Mutating an antibody Fv against a DUF4440 protein

The starting design was an antibody Fv modelled against a DUF4440 domain-containing protein from Bacteroidota. It lay across several of the target's strands, with its light chain reaching to the C-terminal tail.

Target sequence: METEIFNLEKKYWQGMEDHQYETVKNLTHFPCIIAGRNGVQSVDEPSFKKMFESGEGDKIKVLGYLDFISQQPTQETAVTAYIIELLDTKENKSVKCACTSTWIKENDRWLCMLHTETELSSKK

Starting design: VH: QITLKESGPTLVKPTQTLTLTCTVSGFDLSKSSMHWIRQPPGKALEWLGVIAQTDWKMYNAAFMSRLTITKDNSKNQVVLTMNNMDPVDTATYYCARSEGPLTPFDYWGQGTLVTVSS VL: DIQMTQSPSSLSASVGDRVTITCKASQDVRDGLAWYQQKPGKAPKLLIYDADDRATGVPDRFSGSGYGTDFTFTISSLQPEDIATYFCQQNYYLPLTFGQGTKLEIK

The predicted pose of the binder on its target:
């Protein structure tokens, strides 16, 4: 009962966790727009590879997904929003992010062209 | 209607292996995290471990050498295996559901008392 | 591991009284704090999550507050069916840890 796009989101995150560059690259449109705590970037493939290779210090585990929402306004476009629950393995503590992604279909392959992350914190 | 029910032996001898099965219904096990918790008679709750939605597992360090949690989504079952039982392991054992491993337990099984004695 | 300390260990109160139970975490757990009710011979039931949100179907007389290390659970007007042991639990760090419980009795 899960959507095709939700399965691609999971595959992308699992590839990130497992440090499988080819899996992640093959799901990414270049340039890819990334927006989050470190600002807004348009990232080409060579820069993406450097970023991927330098991510050794951020050891995380994917624990699960919550509140998944998707829309597919055309046969070639999809948008997602969800909460991801991550474990910071250095401290064994919770990291929750609200995420969005924009997917485009090119040559019968879905590619992520925009990803945003917002770390959730208490609003108190 | 969401239900969780623990089943298995209620009496085991010291050194034996305990196997408890949590059978669930009314929700999609593949989208939930499942925990095992125990409560020795008259004492506080002790968290034993979790199996996450992604099948990631963590066990309480005090038990991790003896403890295995597995999940079978097609059977709606989560299984606790605990080796080398000792009388101090006498407790009521609960399974519980959460949306993620770091969220509260919104549904609990009724619990099963396991007595460890000669 | 995060130690959760509840106060008091036991409490007697009259129907209609305001009851307050506190829970202190050994480290900052943000709002990752839940309260459970456990009646004798029964499994715990979730009452409060995220420090101050009531679970579905929980009466308005139950409330929670706090952030960081110091948390409070309140029953605004005690009812006879509220006889139980109440536990806090932190869920910001693994392993998940519980307070030792507060036994509530009616005078």
């Amino acid at each position: 009962m899960e959507t095709e796009i939700f399965n691609l989101e999971k595959k992308y995150w699992q590839g990130m966790e497992d440090h499988q560059y080819e899996t992640v690259k093959n799901l990414t449109h270049f340039p890819c727009i990334i927006a989050g705590r470190n600002g807004v970037q348009s990232v080409d493939e060579p820069s993406f590879k450097k970023m991927f290779e330098s991510g050794e210090g951020d050891k995380i585990k994917v624990l699960g997904y919550l509140d998944f929402i998707s829309q597919q306004p055309t046969q070639e476009t999809a948008v997602t929003a969800y909460i991801i629950e991550l474990l910071d393995t250095k401290e064994n503590k919770s990291v929750k992010c609200a995420c969005t992604s924009t997917w485009i279909k090119e040559n019968d392959r879905w590619l992520c062209m925009l990803h945003t992350e917002t770390e959730l914190s208490s609003k108190k | 209607q969401i239900t969780l029910k623990e089943s298995g032996p209620t009496l085991v001898k010291p050194t034996q292996t305990l196997t408890l099965t949590c059978t669930v219904s009314g929700f999609d096990l593949s989208k939930s995290s499942m925990h095992w918790i125990r409560q020795p008679p008259g004492k506080a709750l002790e968290w034993l471990g979790v199996i996450a939605q992604t099948d990631w597992k963590m066990y309480n360090a005090a038990f991790m050498s003896r403890l295995t949690i597995t999940k079978d989504n097609s059977k709606n079952q989560v299984v606790l295996t605990m080796n080398n039982m000792d009388p101090v392991d006498t407790a009521t054992y609960y399974c519980a559901r959460s949306e993620g491993p770091l969220t509260p337990f919104d549904y609990w099984g009724q619990g099963t008392l396991v007595t460890v004695s000669s | 591991d995060i130690q959760m300390t509840q106060s008091p260990s036991s409490l007697s109160a009259s129907v209609g009284d305001r009851v307050t139970i506190t829970c202190k975490a050994s480290q900052d757990v943000r709002d990752g704090l839940a309260w459970y009710q456990q009646k004798p011979g029964k499994a715990p039931k979730l009452l409060i999550y995220d420090a101050d949100d009531r679970a579905t179907g929980v009466p308005d007389r139950f409330s929670g507050s706090g952030y960081g290390t110091d948390f409070t659970f309140t029953i605004s007007s005690l009812q006879p069916e509220d006889i139980a042991t109440y536990f806090c639990q932190q869920n910001y760090y693994l392993p998940l840890t519980f307070g030792q419980g507060t036994k509530l009795e009616i005078k």

Residues are numbered sequentially along each chain, not by an antibody scheme. Heavy CDR-H2 rested on the target strand around Leu63, while CDR-H3 touched the target's Leu63, Leu66, Glu85 and Ser94. Light CDR-L3 ran alongside target Asn92 to Ser94, and light Asp31 and Tyr67 met the tail near target Ser122.

All structures and binding effects here were predicted by computation, and none was measured in an experiment. Each variant was made from the best design so far, called the template, and compared with it.

Mutating heavy glycine 100 to glutamine was predicted to be strongly deleterious. This CDR-H3 glycine had only grazed target Glu85, and with glutamine the antibody could no longer be placed reliably. One possible reason is that a polar amide is costly to bury here.

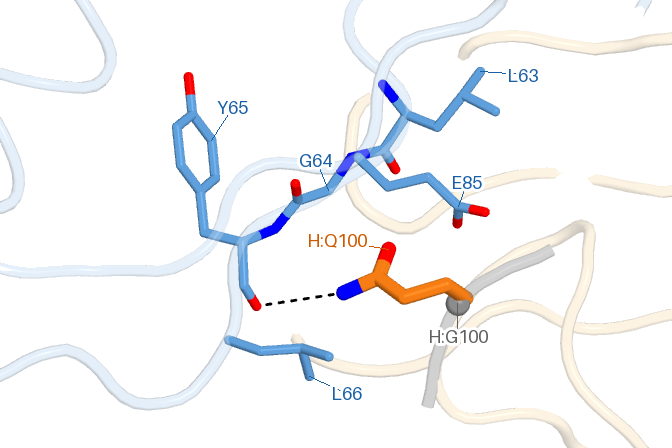
Heavy glycine 100 (gray) to glutamine (orange), with target Leu63, Gly64, Tyr65, Leu66 and Glu85 in blue. Each close-up shows one of several predicted models, with close polar atoms joined by dashes; some don't hold up in repeat predictions, and the text doesn't count them.

A variant combining heavy leucine 102 to lysine, heavy threonine 103 to isoleucine, and light aspartates 50 and 52 to glutamate was predicted to bind far more weakly. Heavy Leu102 had rested against target Ser94 and hydrogen-bonded through its backbone to target Glu85, while the other three made little or no contact. No dependable binding mode remained. Putting a charge in place of that leucine is a plausible cause, but the mutations were not separated.

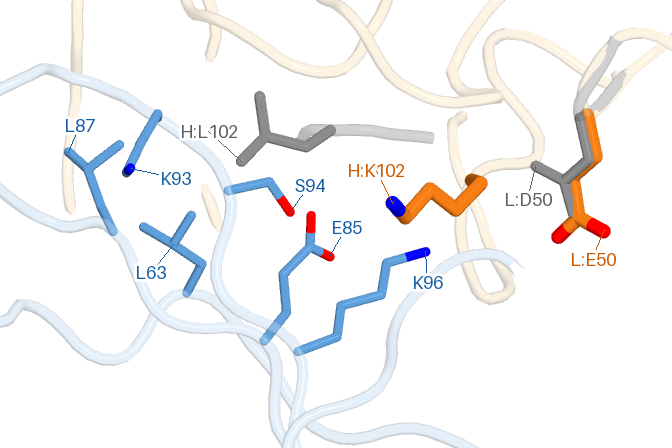
Heavy leucine 102 to lysine and light aspartate 50 to glutamate, overlaid on the template's pose, with target Leu63, Glu85, Leu87, Ser94 and Lys96.

Predicted affinity decreased when heavy threonine 103 was changed to tyrosine. The threonine had sat at the fringe of target Glu85 and Lys96, and the variant's position on the target was uncertain. A large ring may not fit at this point in CDR-H3.

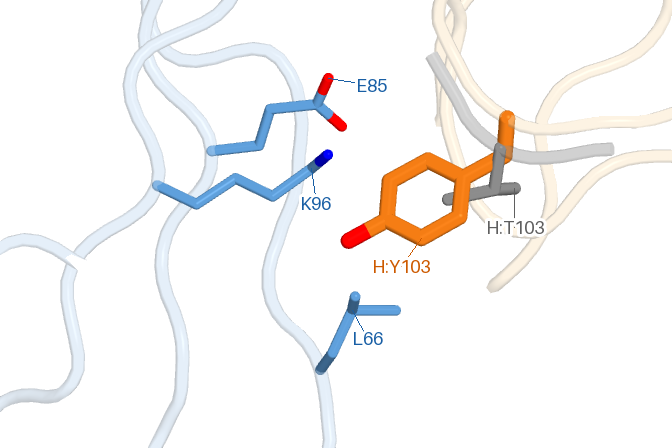
Heavy threonine 103 to tyrosine, near target Leu66, Glu85 and Lys96.

In CDR-H2, heavy threonine 54 to tyrosine was predicted to be very harmful. Threonine had nestled against target Val62 and Leu63 and hydrogen-bonded to the Val62 backbone. The variant had no convincing fit, perhaps because tyrosine holds its hydroxyl too far out to serve at such close range.

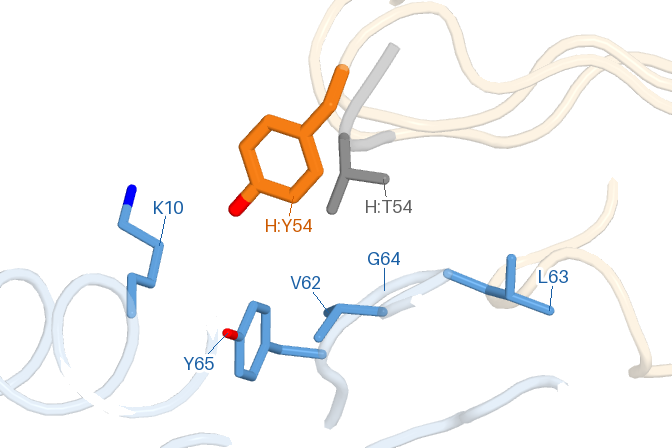
Heavy threonine 54 to tyrosine, with target Lys10 and Val62 through Tyr65.

With light tyrosine 93 changed to tryptophan, the antibody was predicted to bind much worse. The CDR-L3 tyrosine had leaned on target Lys93, and its replacement left the complex poorly defined. The bulkier, more hydrophobic ring may be a poor match for this charged stretch of the target.

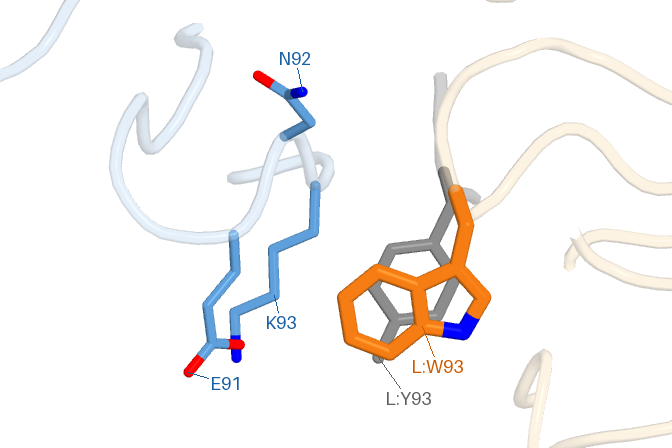
Light tyrosine 93 to tryptophan, overlaid on the template's pose beside target Glu91, Asn92 and Lys93.

Next door, light tyrosine 92 to phenylalanine sharply decreased predicted affinity. Tyrosine had lain against target Lys93 and Ser94, with a hydrogen bond between its backbone and that of Ser94. Phenylalanine lacks only the hydroxyl and could in principle do the same, so these contacts do not explain why no reliable complex emerged.

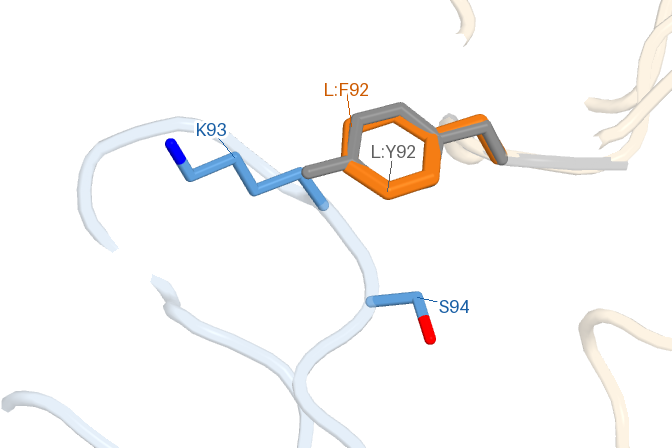
Light tyrosine 92 to phenylalanine, beside target Lys93 and Ser94.

Heavy proline 101 to valine was predicted to be beneficial, and this variant became the template. Valine kept proline's contact with target Leu63 and added a backbone hydrogen bond to target Glu85. Proline has no backbone NH, so replacing it probably supplied a donor for that carboxylate. Elsewhere, light Asp52 gained a salt bridge to target Lys123, although light Arg30 came close to the similarly charged target Lys93 and heavy Glu99 eased off target Leu66.

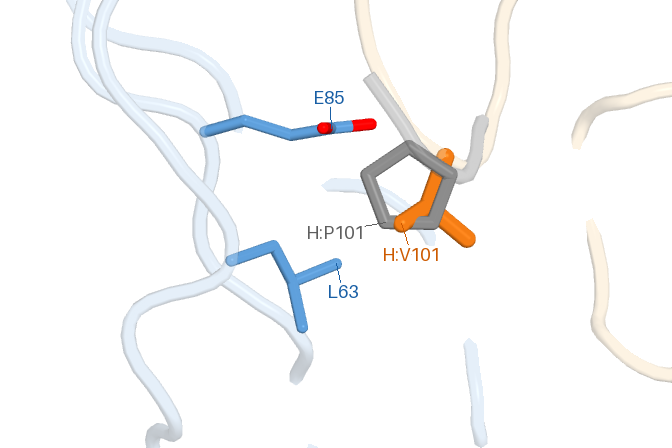
Heavy proline 101 to valine, with target Leu63 and Glu85.

The variant carrying light tyrosine 93 to lysine was predicted to bind more tightly and was carried forward. Where tyrosine had touched target Lys93, the new lysine formed a salt bridge with target Glu91, which suggests that a complementary charge suits this position better than a ring. Heavy Gln53 also gained a backbone hydrogen bond with target Leu63, and heavy Leu102 reached target Lys93. Contacts from heavy Trp56 to target Lys61 and from light Tyr67 to target Ser122 were lost.

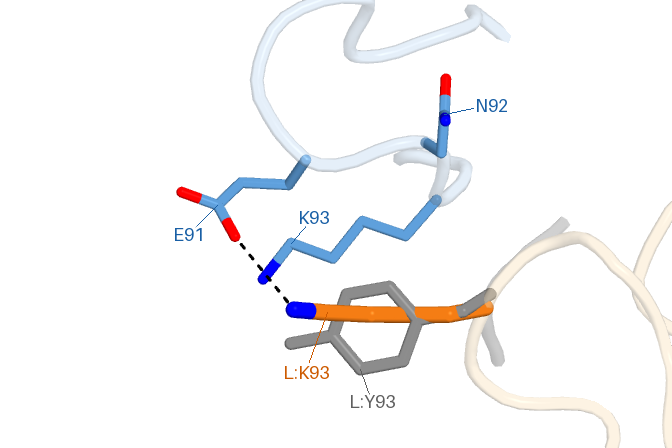
Light tyrosine 93 to lysine, with target Glu91, Asn92 and Lys93.

Changing heavy glutamate 99 to serine was predicted to be neutral, so the template kept glutamate. Both residues only brushed target Leu66, which probably left little to gain or lose.

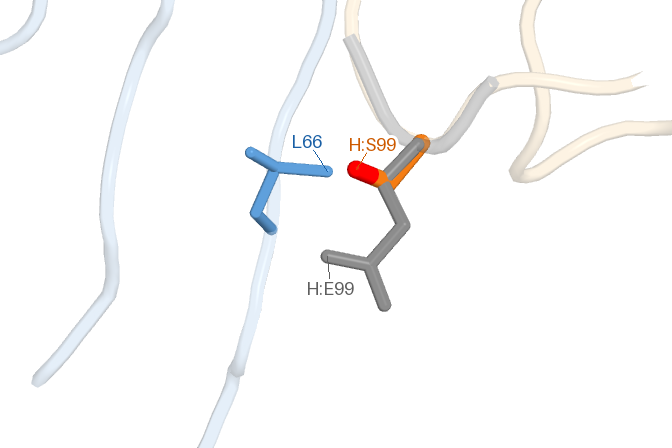
Heavy glutamate 99 to serine, beside target Leu66.

Four light chain mutations together, arginine 30 to tyrosine, aspartate 31 to tyrosine, aspartate 53 to phenylalanine and tyrosine 92 to arginine, were predicted to be highly deleterious. In the template, light Asp31 touched target Ser122, light Asp53 had no lasting contact, and light Tyr92 lay against target Lys93 and hydrogen-bonded to it. The variant could not be positioned with confidence. It removed one positive charge near target Lys93 but introduced another at light position 92, and added three rings, so either repulsion or crowding could have been responsible.

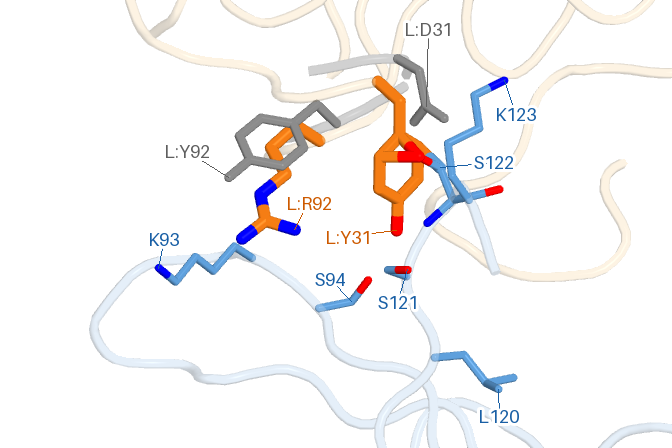
Light aspartate 31 to tyrosine and tyrosine 92 to arginine, with target Lys93, Ser94 and Leu120 through Lys123.

When heavy glycine 100 was mutated to leucine, predicted affinity increased greatly, giving a new template. Glycine had hardly reached the target, whereas leucine settled against its Gly64, Tyr65, Leu66, Glu85 and Lys96. Glutamate and lysine have hydrocarbon stems beneath their charged tips, and with Leu66 these appear to form a nonpolar hollow, which would explain why leucine fared so differently from glutamine. Heavy Glu99 returned to target Leu66 and the heavy Leu102 backbone bonded to target Lys96, while heavy Thr54 lost its hydrogen bonding to target Leu63.

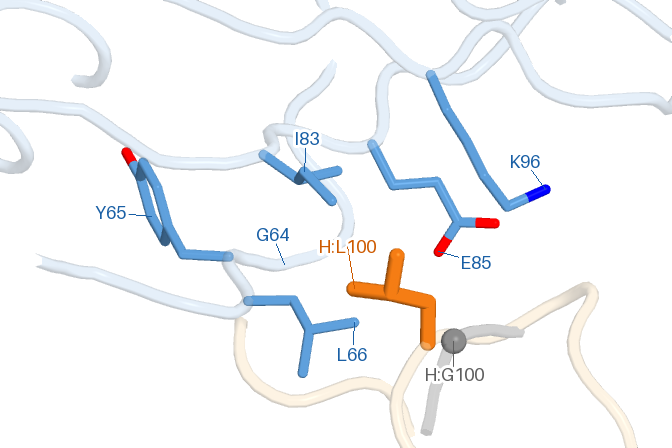
Heavy glycine 100 to leucine, among target Gly64, Tyr65, Leu66, Ile83, Glu85 and Lys96.

A variant with heavy threonine 103 changed to serine was predicted to bind worse. Either residue only skimmed target Lys96, but heavy Leu102 lost contact with target Lys93, and light Asp31 and Asp50 lost hydrogen bonds to target Lys123. Since tyrosine was also unfavorable, threonine's small, branched shape may help to position the surrounding loops.

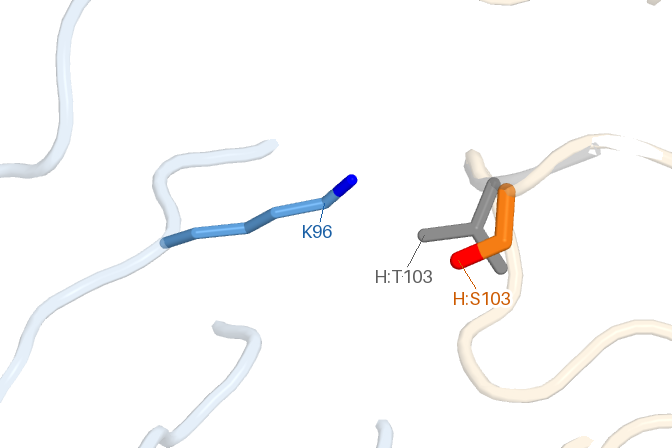
Heavy threonine 103 to serine, near target Lys96.

The combination of heavy tryptophan 56 to threonine, heavy leucine 102 to phenylalanine, light arginine 30 to glutamate and light glycine 32 to lysine was predicted to be helpful, and all four entered the template. Heavy Phe102 kept leucine's contacts and spread onto target Leu63, Glu85 and Leu87. Heavy Thr56 stayed on target Leu63 and bonded to the target Val62 backbone. It gave up tryptophan's contact with target Leu87, but heavy Met58 now touched both target leucines.

Light Glu30 hydrogen-bonded to target Ser122, as arginine had, and also rested against it, while light Lys32 scarcely reached it. Better coverage of the hydrophobic patch is a reasonable explanation, though no single mutation can take the credit.

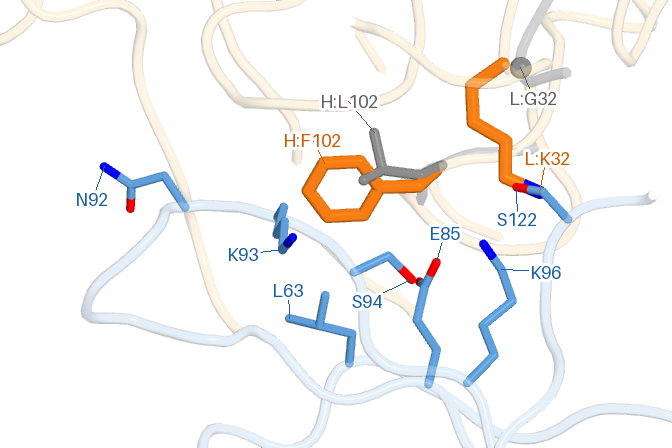
Heavy leucine 102 to phenylalanine and light glycine 32 to lysine, with target Leu63, Glu85, Lys93, Ser94, Lys96 and Ser122.

Light aspartate 52 to glutamate left predicted affinity about the same and was not kept. The salt bridge from this CDR-L2 position moved from target Lys123 to Lys124, apparently an even trade.

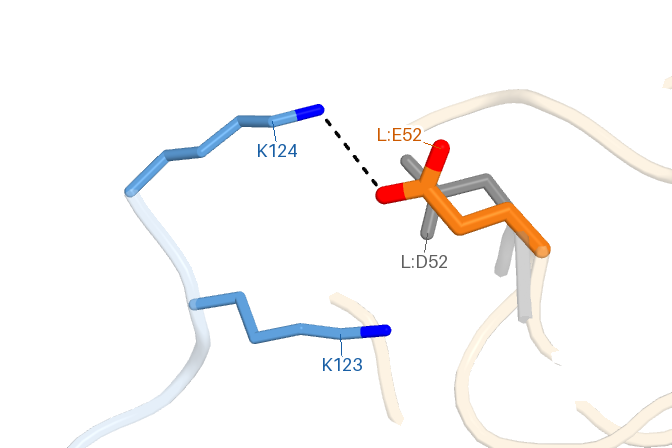
Light aspartate 52 to glutamate, with target Lys123 and Lys124.

At the same site, light aspartate 52 to asparagine was predicted to be harmless but no improvement, and the template stood. A hydrogen bond to target Lys123 replaced the salt bridge. Charge pairs on an exposed tail often contribute little, which would fit both substitutions.

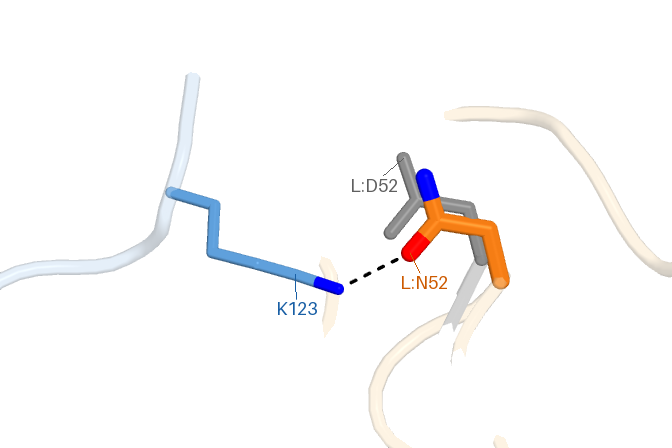
Light aspartate 52 to asparagine, beside target Lys123.

Mutating heavy leucine 100 to lysine gave a variant predicted to bind far more weakly. Lysine still lay against target Leu66, Glu85 and Lys96, but it lost Gly64 and made no salt bridge with Glu85. Heavy Phe102 lost its packing against target Glu85 and its backbone bond to target Lys96, and light Lys32 ended up near that same positive residue. As with glutamine, the likely problem was a polar tip in a site suited to hydrocarbon, here compounded by repulsion.

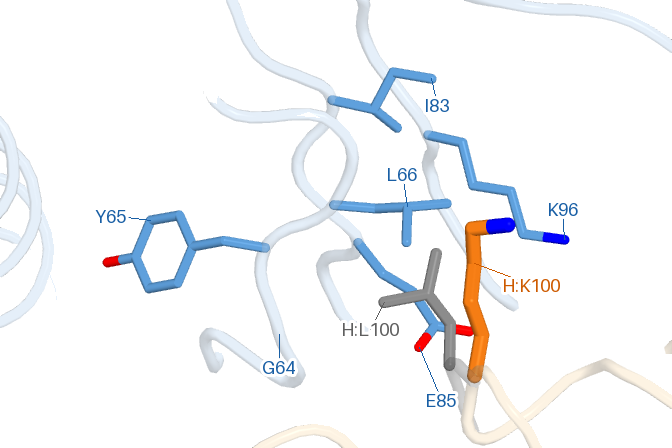
Heavy leucine 100 to lysine, among target Gly64, Tyr65, Leu66, Ile83, Glu85 and Lys96.

The best design overall carried heavy Thr56, Leu100, Val101 and Phe102 with light Glu30, Lys32 and Lys93. It was predicted to bind far better than the starting design, with a confidently modelled interface.

Final design: VH: QITLKESGPTLVKPTQTLTLTCTVSGFDLSKSSMHWIRQPPGKALEWLGVIAQTDTKMYNAAFMSRLTITKDNSKNQVVLTMNNMDPVDTATYYCARSELVFTPFDYWGQGTLVTVSS VL: DIQMTQSPSSLSASVGDRVTITCKASQDVEDKLAWYQQKPGKAPKLLIYDADDRATGVPDRFSGSGYGTDFTFTISSLQPEDIATYFCQQNYKLPLTFGQGTKLEIK

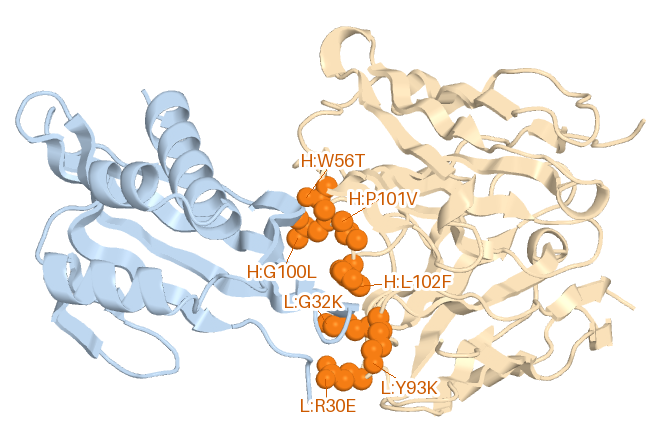
The final complex, with the target in pale blue, the antibody in pale orange and side chains that differ from the start as orange spheres.

Against this target, the predictions favored an interface carried by hydrophobic heavy CDR-H3 residues. That meant leucine at 100 to fill the space by target Leu66, and valine at 101 to touch target Leu63 while offering its backbone to Glu85. Phenylalanine at heavy 102 and threonine at heavy 56 also fitted around target Leu63, although they were tested only as part of a group. At the edge, the predictions favored lysine at light 93, opposite target Glu91, and keeping tyrosine at light 92 and threonine at heavy 54 and 103.

Heavy 99 and light 52 tolerated the polar replacements tried. The changes to avoid, by these predictions, were a polar or charged side chain at heavy 100, a large ring at heavy 54 or 103, tryptophan at light 93, and even small trims to light Tyr92 or heavy Thr103.